Q: An arginine sits on a helix in the site this antibody Fv faces, on an XRE family transcriptional regulator from Selenomonadaceae.

Target: MSINIHLLRSCMTYNSLTEEDVRKAIGMDKATFSTRMKDGDFTISQIHKMMRYIPLALEDVCSIFFSDDWGEYK

Starting binder: VH: QVQLQQWGAGLLKPSETLSLTCGVYGETYRTLPWSWVRQPPGKRLEWIGEIDLFGFTNYHPSLKSRVTISLDMSKNQFSLNLTSVTAADTAVYFCARLTAVIKNSDNPWGQGTLVTVSS VL: DIQMTQSPSFVSASVGDRVTITCRASQGSDAFFAWYQQKPGKAPKLVIYAAKRLESGVPSRFSGSGSGTEFTLTISSLQPEDFATYYCQHDALGPSFGQGTKLEIK

Here is the predicted structure of the unmutated complex.
């Protein structure tokens, strides 16, 4: 599953959050987080943790995390 | 902006279930959760738990076995149930949104409800 | 969760004084750190968010500083309405609160 990393970063910046802020908040080690930010292959549990700390509107959630999967299923 | 108003019974006997409801007004559909917090007389604020718009809950470990937080999306309300209360559960209970990441005043608190558990 | 320790637990001060309250967090980041003011019988009110950003409607005599594990709330010239209990809070890894600092008029 590939997420829209560019839009995710834009939402972080809009809320004055660095990647390190988010990494620490969700309790993920630096190497794993860096890899996930490159390949977009976050688990559903990790995505849910990010949504806990990044202020997002519902349409942003769909655009960032589920755009590719949404298109595949319906 | 977003306002919270809470209600529920404030006087309980031991072993009863505490039940409080919080109404959300002026909601923005953000992914950030809503929380319940309590404050025993003269003591620190204690986070009880939270629920998000997807229905996911997270509870303080010390209360997890007795706490249920529920969401009613049709009424824009979330609730707290705390079972088997004792005098140690006497506190002022608040609903709130607890986020330190905010651009404006989007951390509303309810007015508080004093819950007294008689002995 | 993140353990939060405030100091001092109690401050006695006069109007016009500069007051400093500190909070030590076991871990976390600035973006998820806040200061609250609570007056008796009232809900806490956000004063500082993201460690050093002033909440809307809060007087400029309030400021937040610090990073990492140590954070400071400063009131540069204490006013009568500032006598309250102050709590630090960290939101990362689940919300947690410090034990509070009660600020009283001397």
């Amino acid at each position: 599953m590939s997420i829209n990393i560019h839009l995710l970063r834009s939402c972080m910046t809009y809320n004055s959050l660095t990647e390190e802020d988010v990494r620490k908040a969700i309790g993920m080690d630096k190497a794993t987080f860096s890899t996930r930010m490159k390949d977009g292959d976050f688990t559903i549990s990790q995505i849910h943790k990010m949504m806990r700390y990044i202020p997002l509107a519902l349409e942003d959630v769909c655009s960032i995390f589920f755009s590719d999967d949404w298109g595949e299923y319906k | 902006q977003v306002q919270l108003q809470q209600w529920g019974a404030g006087l309980l006997k031991p072993s009863e279930t505490l039940s409080l409801t919080c109404g959300v007004y002026g909601e923005t559909y953000r992914t950030l959760p809503w929380s319940w917090v309590r404050q025993p007389p003269g003591k620190r604020l204690e986070w009880i738990g939270e629920i998000d718009l997807f229905g996911f809950t997270n509870y303080h470990p010390s209360l997890k076995s007795r706490v249920t937080i529920s969401l009613d999306m049709s009424k824009n309300q979330f609730s707290l149930n705390l079972t088997s209360v004792t005098a140690a559960d006497t506190a002022v209970y608040f609903c709130a949104r607890l986020t330190a990441v905010i651009k404006n005043s989007d951390n509303p608190w309810g007015q508080g409800t004093l819950v007294t558990v008689s002995s | 969760d993140i353990q939060m320790t405030q100091s001092p637990s109690f401050v006695s001060a006069s109007v016009g004084d500069r007051v400093t309250i500190t909070c030590r967090a076991s871990q976390g980041s600035d973006a998820f750190f806040a200061w609250y003011q609570q007056k008796p019988g009232k809900a806490p009110k956000l004063v500082i968010y993201a460690a050093k950003r002033l909440e809307s409607g809060v007087p400029s005599r309030f400021s937040g500083s610090g990073s990492g594990t140590e954070f400071t709330l400063t009131i540069s010239s204490l006013q009568p309405e500032d006598f309250a209990t102050y709590y630090c809070q960290h939101d990362a890894l689940g919300p947690s609160f410090g034990q509070g600092t009660k600020l009283e008029i001397k």

How should I read the designs?

A: All structures and binding outcomes here are computed predictions, not laboratory measurements. H: and L: mark the binder's heavy and light chains, each numbered sequentially. Unprefixed residues, such as that arginine, R52, are the target's.

Q: The first design has Y to K at position H:29, T to V at H:31, F to Y at H:56 and I to P at H:102. Beforehand, H:Y29 hydrogen-bonds to L58, H:T31 to M51, I54 and L56, H:F56 touches H48, and H:I102 has no lasting partner. Is predicted binding lost?

A: No, it's gained, and all four replacements carry forward. H:V31 keeps the backbone bond to L56 and lies against L56 through L58, while H:P102 reaches S16 and L17. Added nonpolar contact may help, though no replacement is isolated.

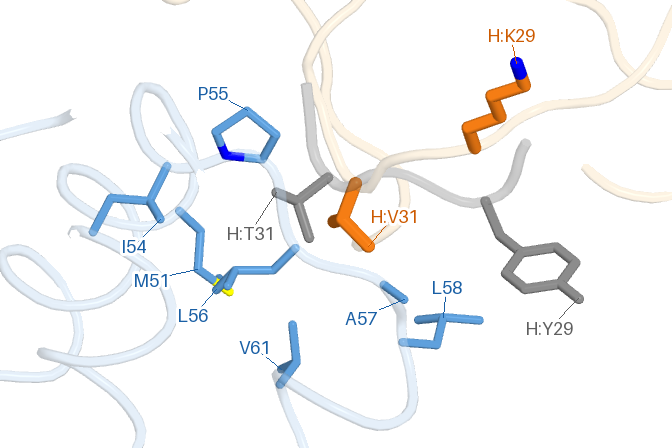
T to V at H:31 and Y to K at H:29 near L56, A57 and L58, with old side chains gray, new ones orange and target residues blue. The close-ups each come from a single predicted structure, whose polar contacts are dashed; a bond that most other predictions lack is treated as absent in the text.

Q: Take R to K at H:30, P to F at H:33, Y to F at H:56 and S to T at L:29. The originals meet, respectively, P55, R52, H48, and D21 with K24. Is the modelled binder stickier?

A: No, about equally sticky, so none is kept. The R52, H48 and D21 contacts survive, suggesting some tolerance at those spots.

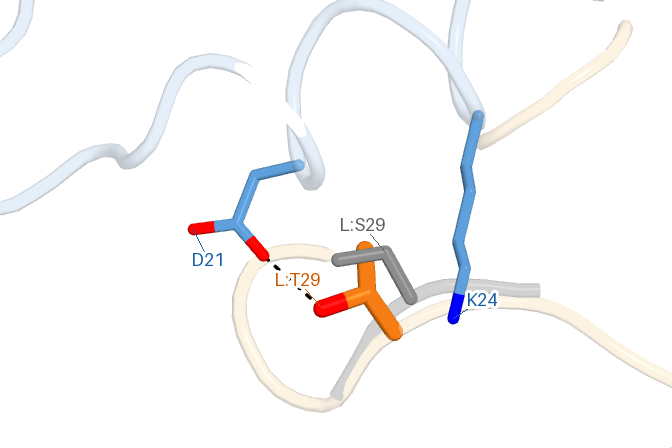
S to T at L:29, beside D21 and K24.

Q: Consider L to M at H:53, T to D at H:99, K to Y at H:103 and F to K at L:32. H:L53 grazes L58, H:T99 hydrogen-bonds to R52, H:K103 meets Y14 and N15, and L:F32 covers L17, D21, A25 and Y53. Is an affinity gain predicted?

A: No, predicted affinity falls sharply. Of the ring's four partners, L:K32 retains only Y53, and H:D99 loses the R52 bond. Lysine probably covers that largely nonpolar patch poorly.

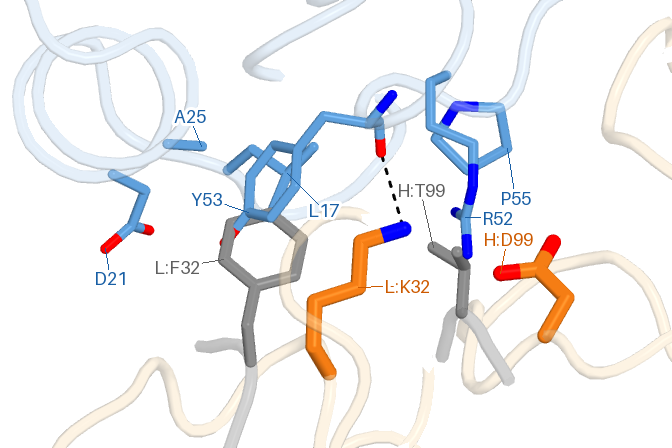
F to K at L:32 and T to D at H:99, near L17, R52 and Y53.

Q: Now E to M at H:50, Y to N at H:56, T to V at H:99 and K to E at H:103, whose originals contact R52, H48, R52 again, and Y14 with N15. Claim: predicted binding beats the best design so far. Agree?

A: Disagree; it's about equal, and nothing is kept. R52 loses its salt bridges to H:50 and L:D91, while H:N56 hydrogen-bonds to H48 and H:E103 to S16. Either the bridges are dispensable or the new contacts compensate.

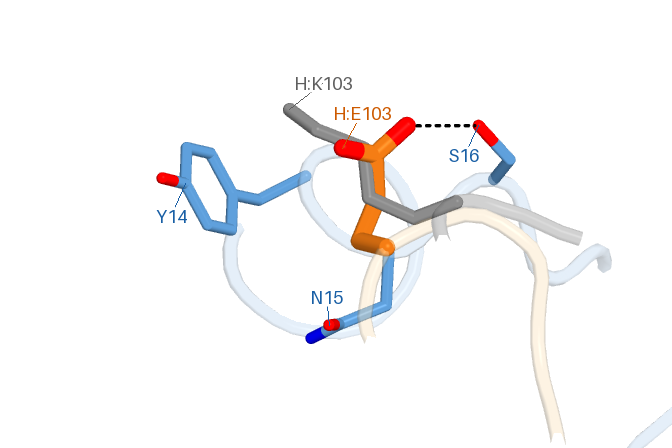
K to E at H:103, beside Y14, N15 and S16.

Q: With R to T at H:30 and L to F at H:32, where both originals touch P55, is predicted binding lost?

A: No, it's gained, and both carry forward. H:T30 stays on P55, while H:F32 spreads across R52, Y53, I54 and P55. The broad ring plausibly fills space that leucine leaves open, though the two replacements share the credit.

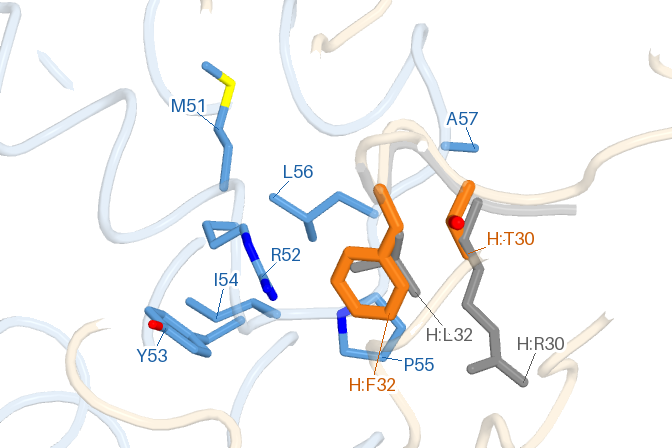
L to F at H:32 and R to T at H:30, along M51 through A57.

Q: Next come E to P at H:50, L to V at H:53, V to A at H:101 and F to D at L:32. The originals bridge to R52, graze L58, touch P55 and cover the patch around Y53. Is the modelled binder stickier?

A: No, far less sticky. No reliable arrangement emerges, so contacts can't explain it. Aspartate near D21 could be repelled, and proline could distort the binder.

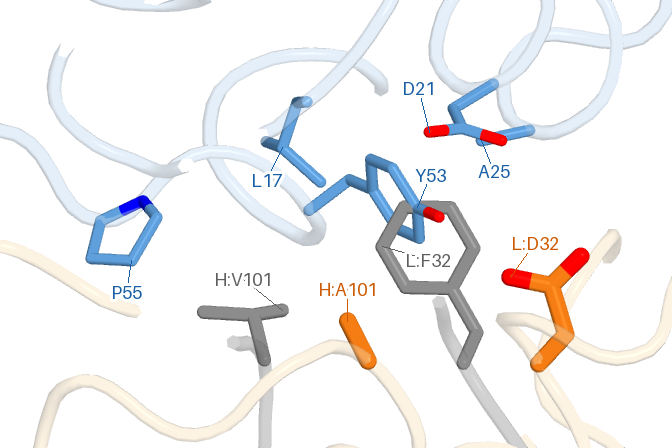
F to D at L:32 and V to A at H:101, near D21, Y53 and P55.

Q: Take P to K at H:33, D to S at H:52, Y to L at H:56 and P to T at H:102. H:P33 touches R52, H:D52 grazes H48, H:Y56 rests against it, and H:P102 meets S16 and L17. Does computed affinity improve?

A: No, it drops greatly. H:K33 still touches R52, but neighboring H:F32 loses R52, Y53 and I54. Lysine beside arginine may unsettle this loop.

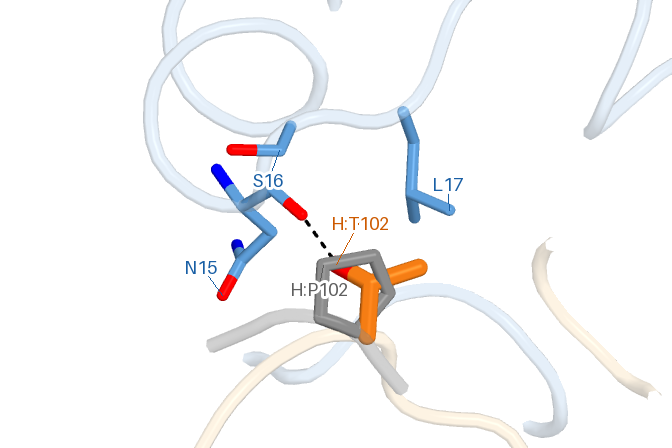
P to T at H:102, beside N15, S16 and L17.

Q: Consider F to G at H:32, F to S at H:54, Y to F at H:56 and S to G at L:29. H:F32 spans R52 through P55, H:F54 covers H48, M51, L58 and V61, H:Y56 touches H48, and L:S29 hydrogen-bonds to D21. Claim: this is a better predicted binder. Agree?

A: Disagree; it's predicted to bind far worse. H:G32 merely brushes M51, H:S54 only hydrogen-bonds to H48, and L:G29 loses D21. Removing two well-packed rings is the likely cost.

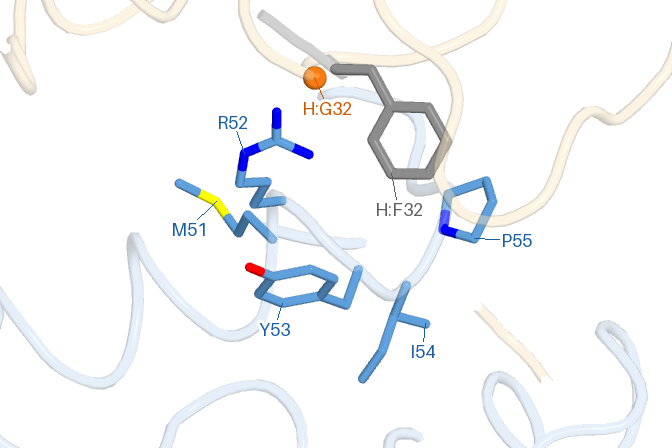
F to G at H:32, along M51 through P55.

Q: What about K to G at H:103 and A to F at L:31? The lysine meets Y14 and N15, the alanine D21. Is predicted binding lost?

A: Yes, it declines. H:G103 only skims the target, L:F31 touches L17 instead of D21, and H:P102 loses S16 and L17. Glycine may loosen the heavy-chain loop, or the ring may crowd it.

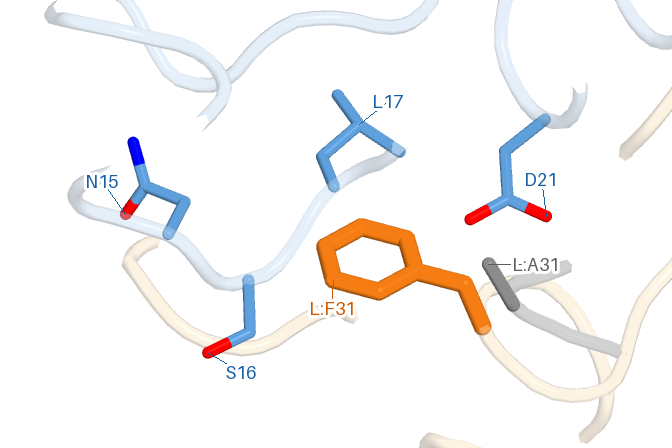
A to F at L:31, near S16, L17 and D21.

Q: Now T to N at H:30, P to A at H:33, S to N at L:29 and F to P at L:32, whose originals contact P55, R52, D21 and the Y53 patch. Is the modelled binder stickier?

A: No, much less sticky, with no trustworthy placement from which to read contacts. Losing the L:32 ring is one plausible cause.

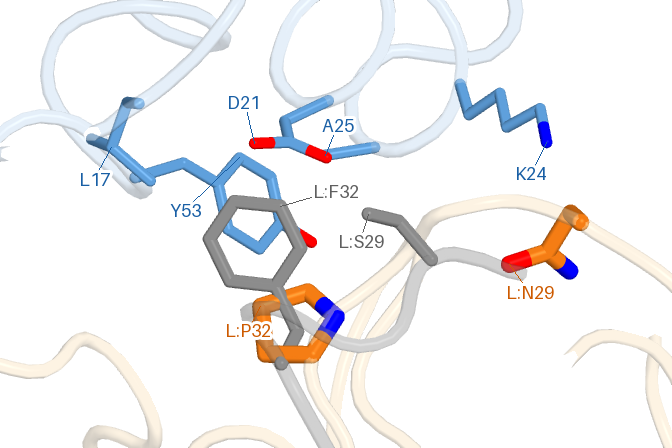
F to P at L:32 and S to N at L:29, laid onto the earlier design's pose near D21 and Y53.

Q: Take N to Y at H:104 and A to F at L:31, where the originals touch P55 and D21. Is an affinity gain predicted?

A: No, predicted affinity falls. H:Y104 adds Y14 and L:F31 reaches L17, but H:V31 loses its backbone bond to L56 and H:F32 loses Y53. Extra bulk may shift the binder.

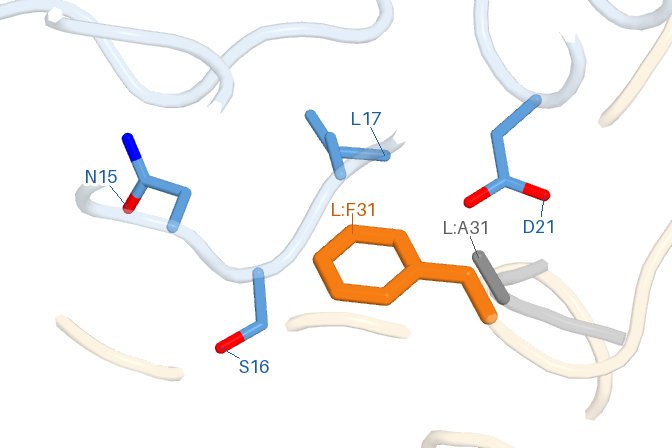
A to F at L:31, beside N15, L17 and D21.

Q: Consider K to F at H:29, T to W at H:30, Y to S at H:56 and A to K at L:31. H:K29 grazes L56 and A57; the others touch P55, H48 and D21. Claim: predicted binding beats the best design so far. Agree?

A: Disagree; it's far worse. L:K31 gains a salt bridge to D21, but neither new ring finds a lasting partner, and H:V31's bond to L56 disappears. The bridge apparently can't offset a disturbed heavy-chain loop.

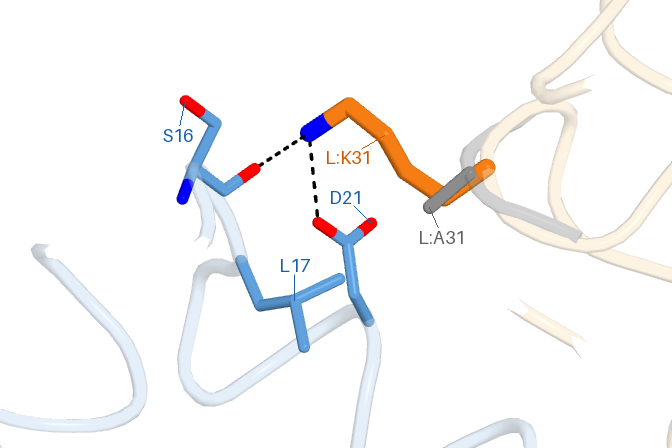
A to K at L:31, near S16, L17 and D21.

Q: Next are W to F at H:34, which has no regular target contact, and A to I at L:92, which touches A25. Is predicted binding lost?

A: Yes, it declines. Both positions keep the same contact pattern, but H:T99 loses its R52 bond and H:P102 leaves S16 and L17, suggesting an indirect effect.

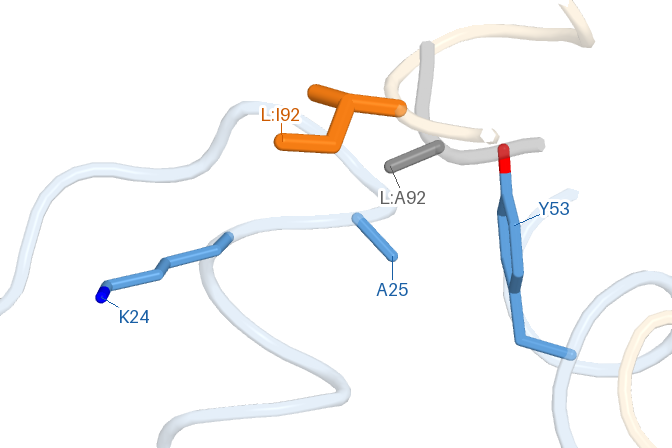
A to I at L:92, beside K24, A25 and Y53.

Q: Take K to V at H:29, P to Y at H:33, A to I at L:31 and F to W at L:32. H:K29 grazes L56 and A57; the others contact R52, D21 and the Y53 patch. Is the modelled binder stickier?

A: No, far less sticky. L:W32 keeps all four partners and adds a hydrogen bond to D21's backbone, yet H:F32 loses R52, Y53 and I54. Together, the larger side chains may pry that ring away.

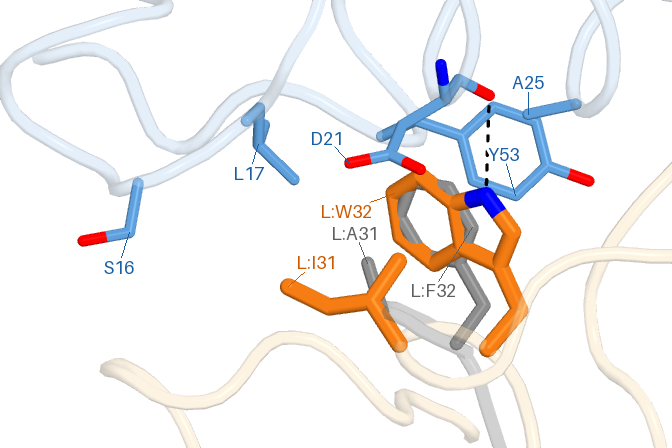
F to W at L:32 and A to I at L:31, near L17, D21 and Y53.

Q: Consider N to I at H:104, which touches P55, and L to N at L:93, whose backbone hydrogen-bonds to A25 and Y53. Does computed affinity improve?

A: No, it falls. Those contacts persist and L:N93 adds a bond to K49, but H:T99 loses R52 and H:P102 loses S16. Small shifts elsewhere may outweigh the addition.

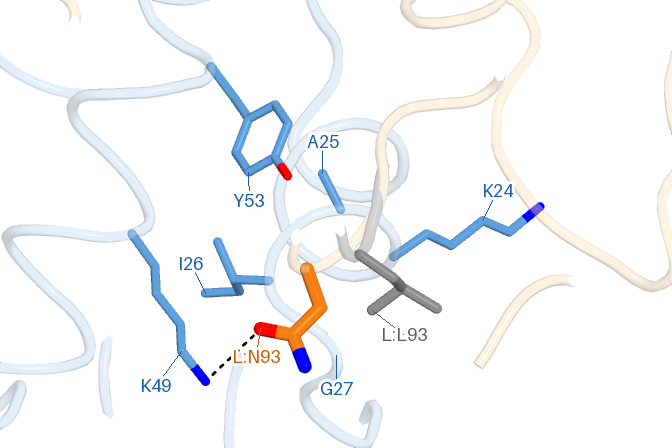
L to N at L:93, near A25, K49 and Y53.

Q: Which design is best overall?

A: The fifth, predicted to bind far better than the start. It carries H:K29, H:T30, H:V31, H:F32, H:Y56 and H:P102.

Its sequence: VH: QVQLQQWGAGLLKPSETLSLTCGVYGETKTVFPWSWVRQPPGKRLEWIGEIDLFGYTNYHPSLKSRVTISLDMSKNQFSLNLTSVTAADTAVYFCARLTAVPKNSDNPWGQGTLVTVSS VL: DIQMTQSPSFVSASVGDRVTITCRASQGSDAFFAWYQQKPGKAPKLVIYAAKRLESGVPSRFSGSGSGTEFTLTISSLQPEDFATYYCQHDALGPSFGQGTKLEIK

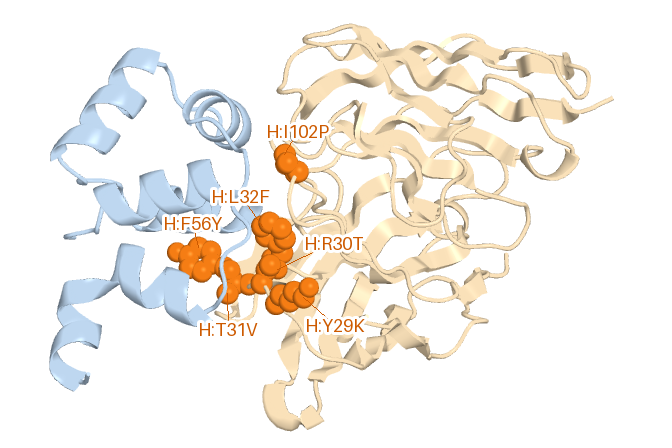
The final complex, target pale blue and binder pale orange, with side chains that differ from the start as orange spheres.

Q: What does this target want from a binder?

A: The predictions favor phenylalanine in three places: H:32 across R52 through P55, L:32 over L17, D21, A25 and Y53, and H:54 against H48, M51, L58 and V61. They favor compact neighbors: threonine at H:30, valine at H:31 with its backbone bonded to L56, proline at H:102 on S16 and L17, and alanine at L:31. H:E50, H:T99 and L:D91 give R52 polar partners, although one design does about as well without those bonds.

They disfavor removing the rings, enlarging L:31, or adding polar bonds at the expense of existing packing. Because every design changes several residues, each single-position preference remains an inference.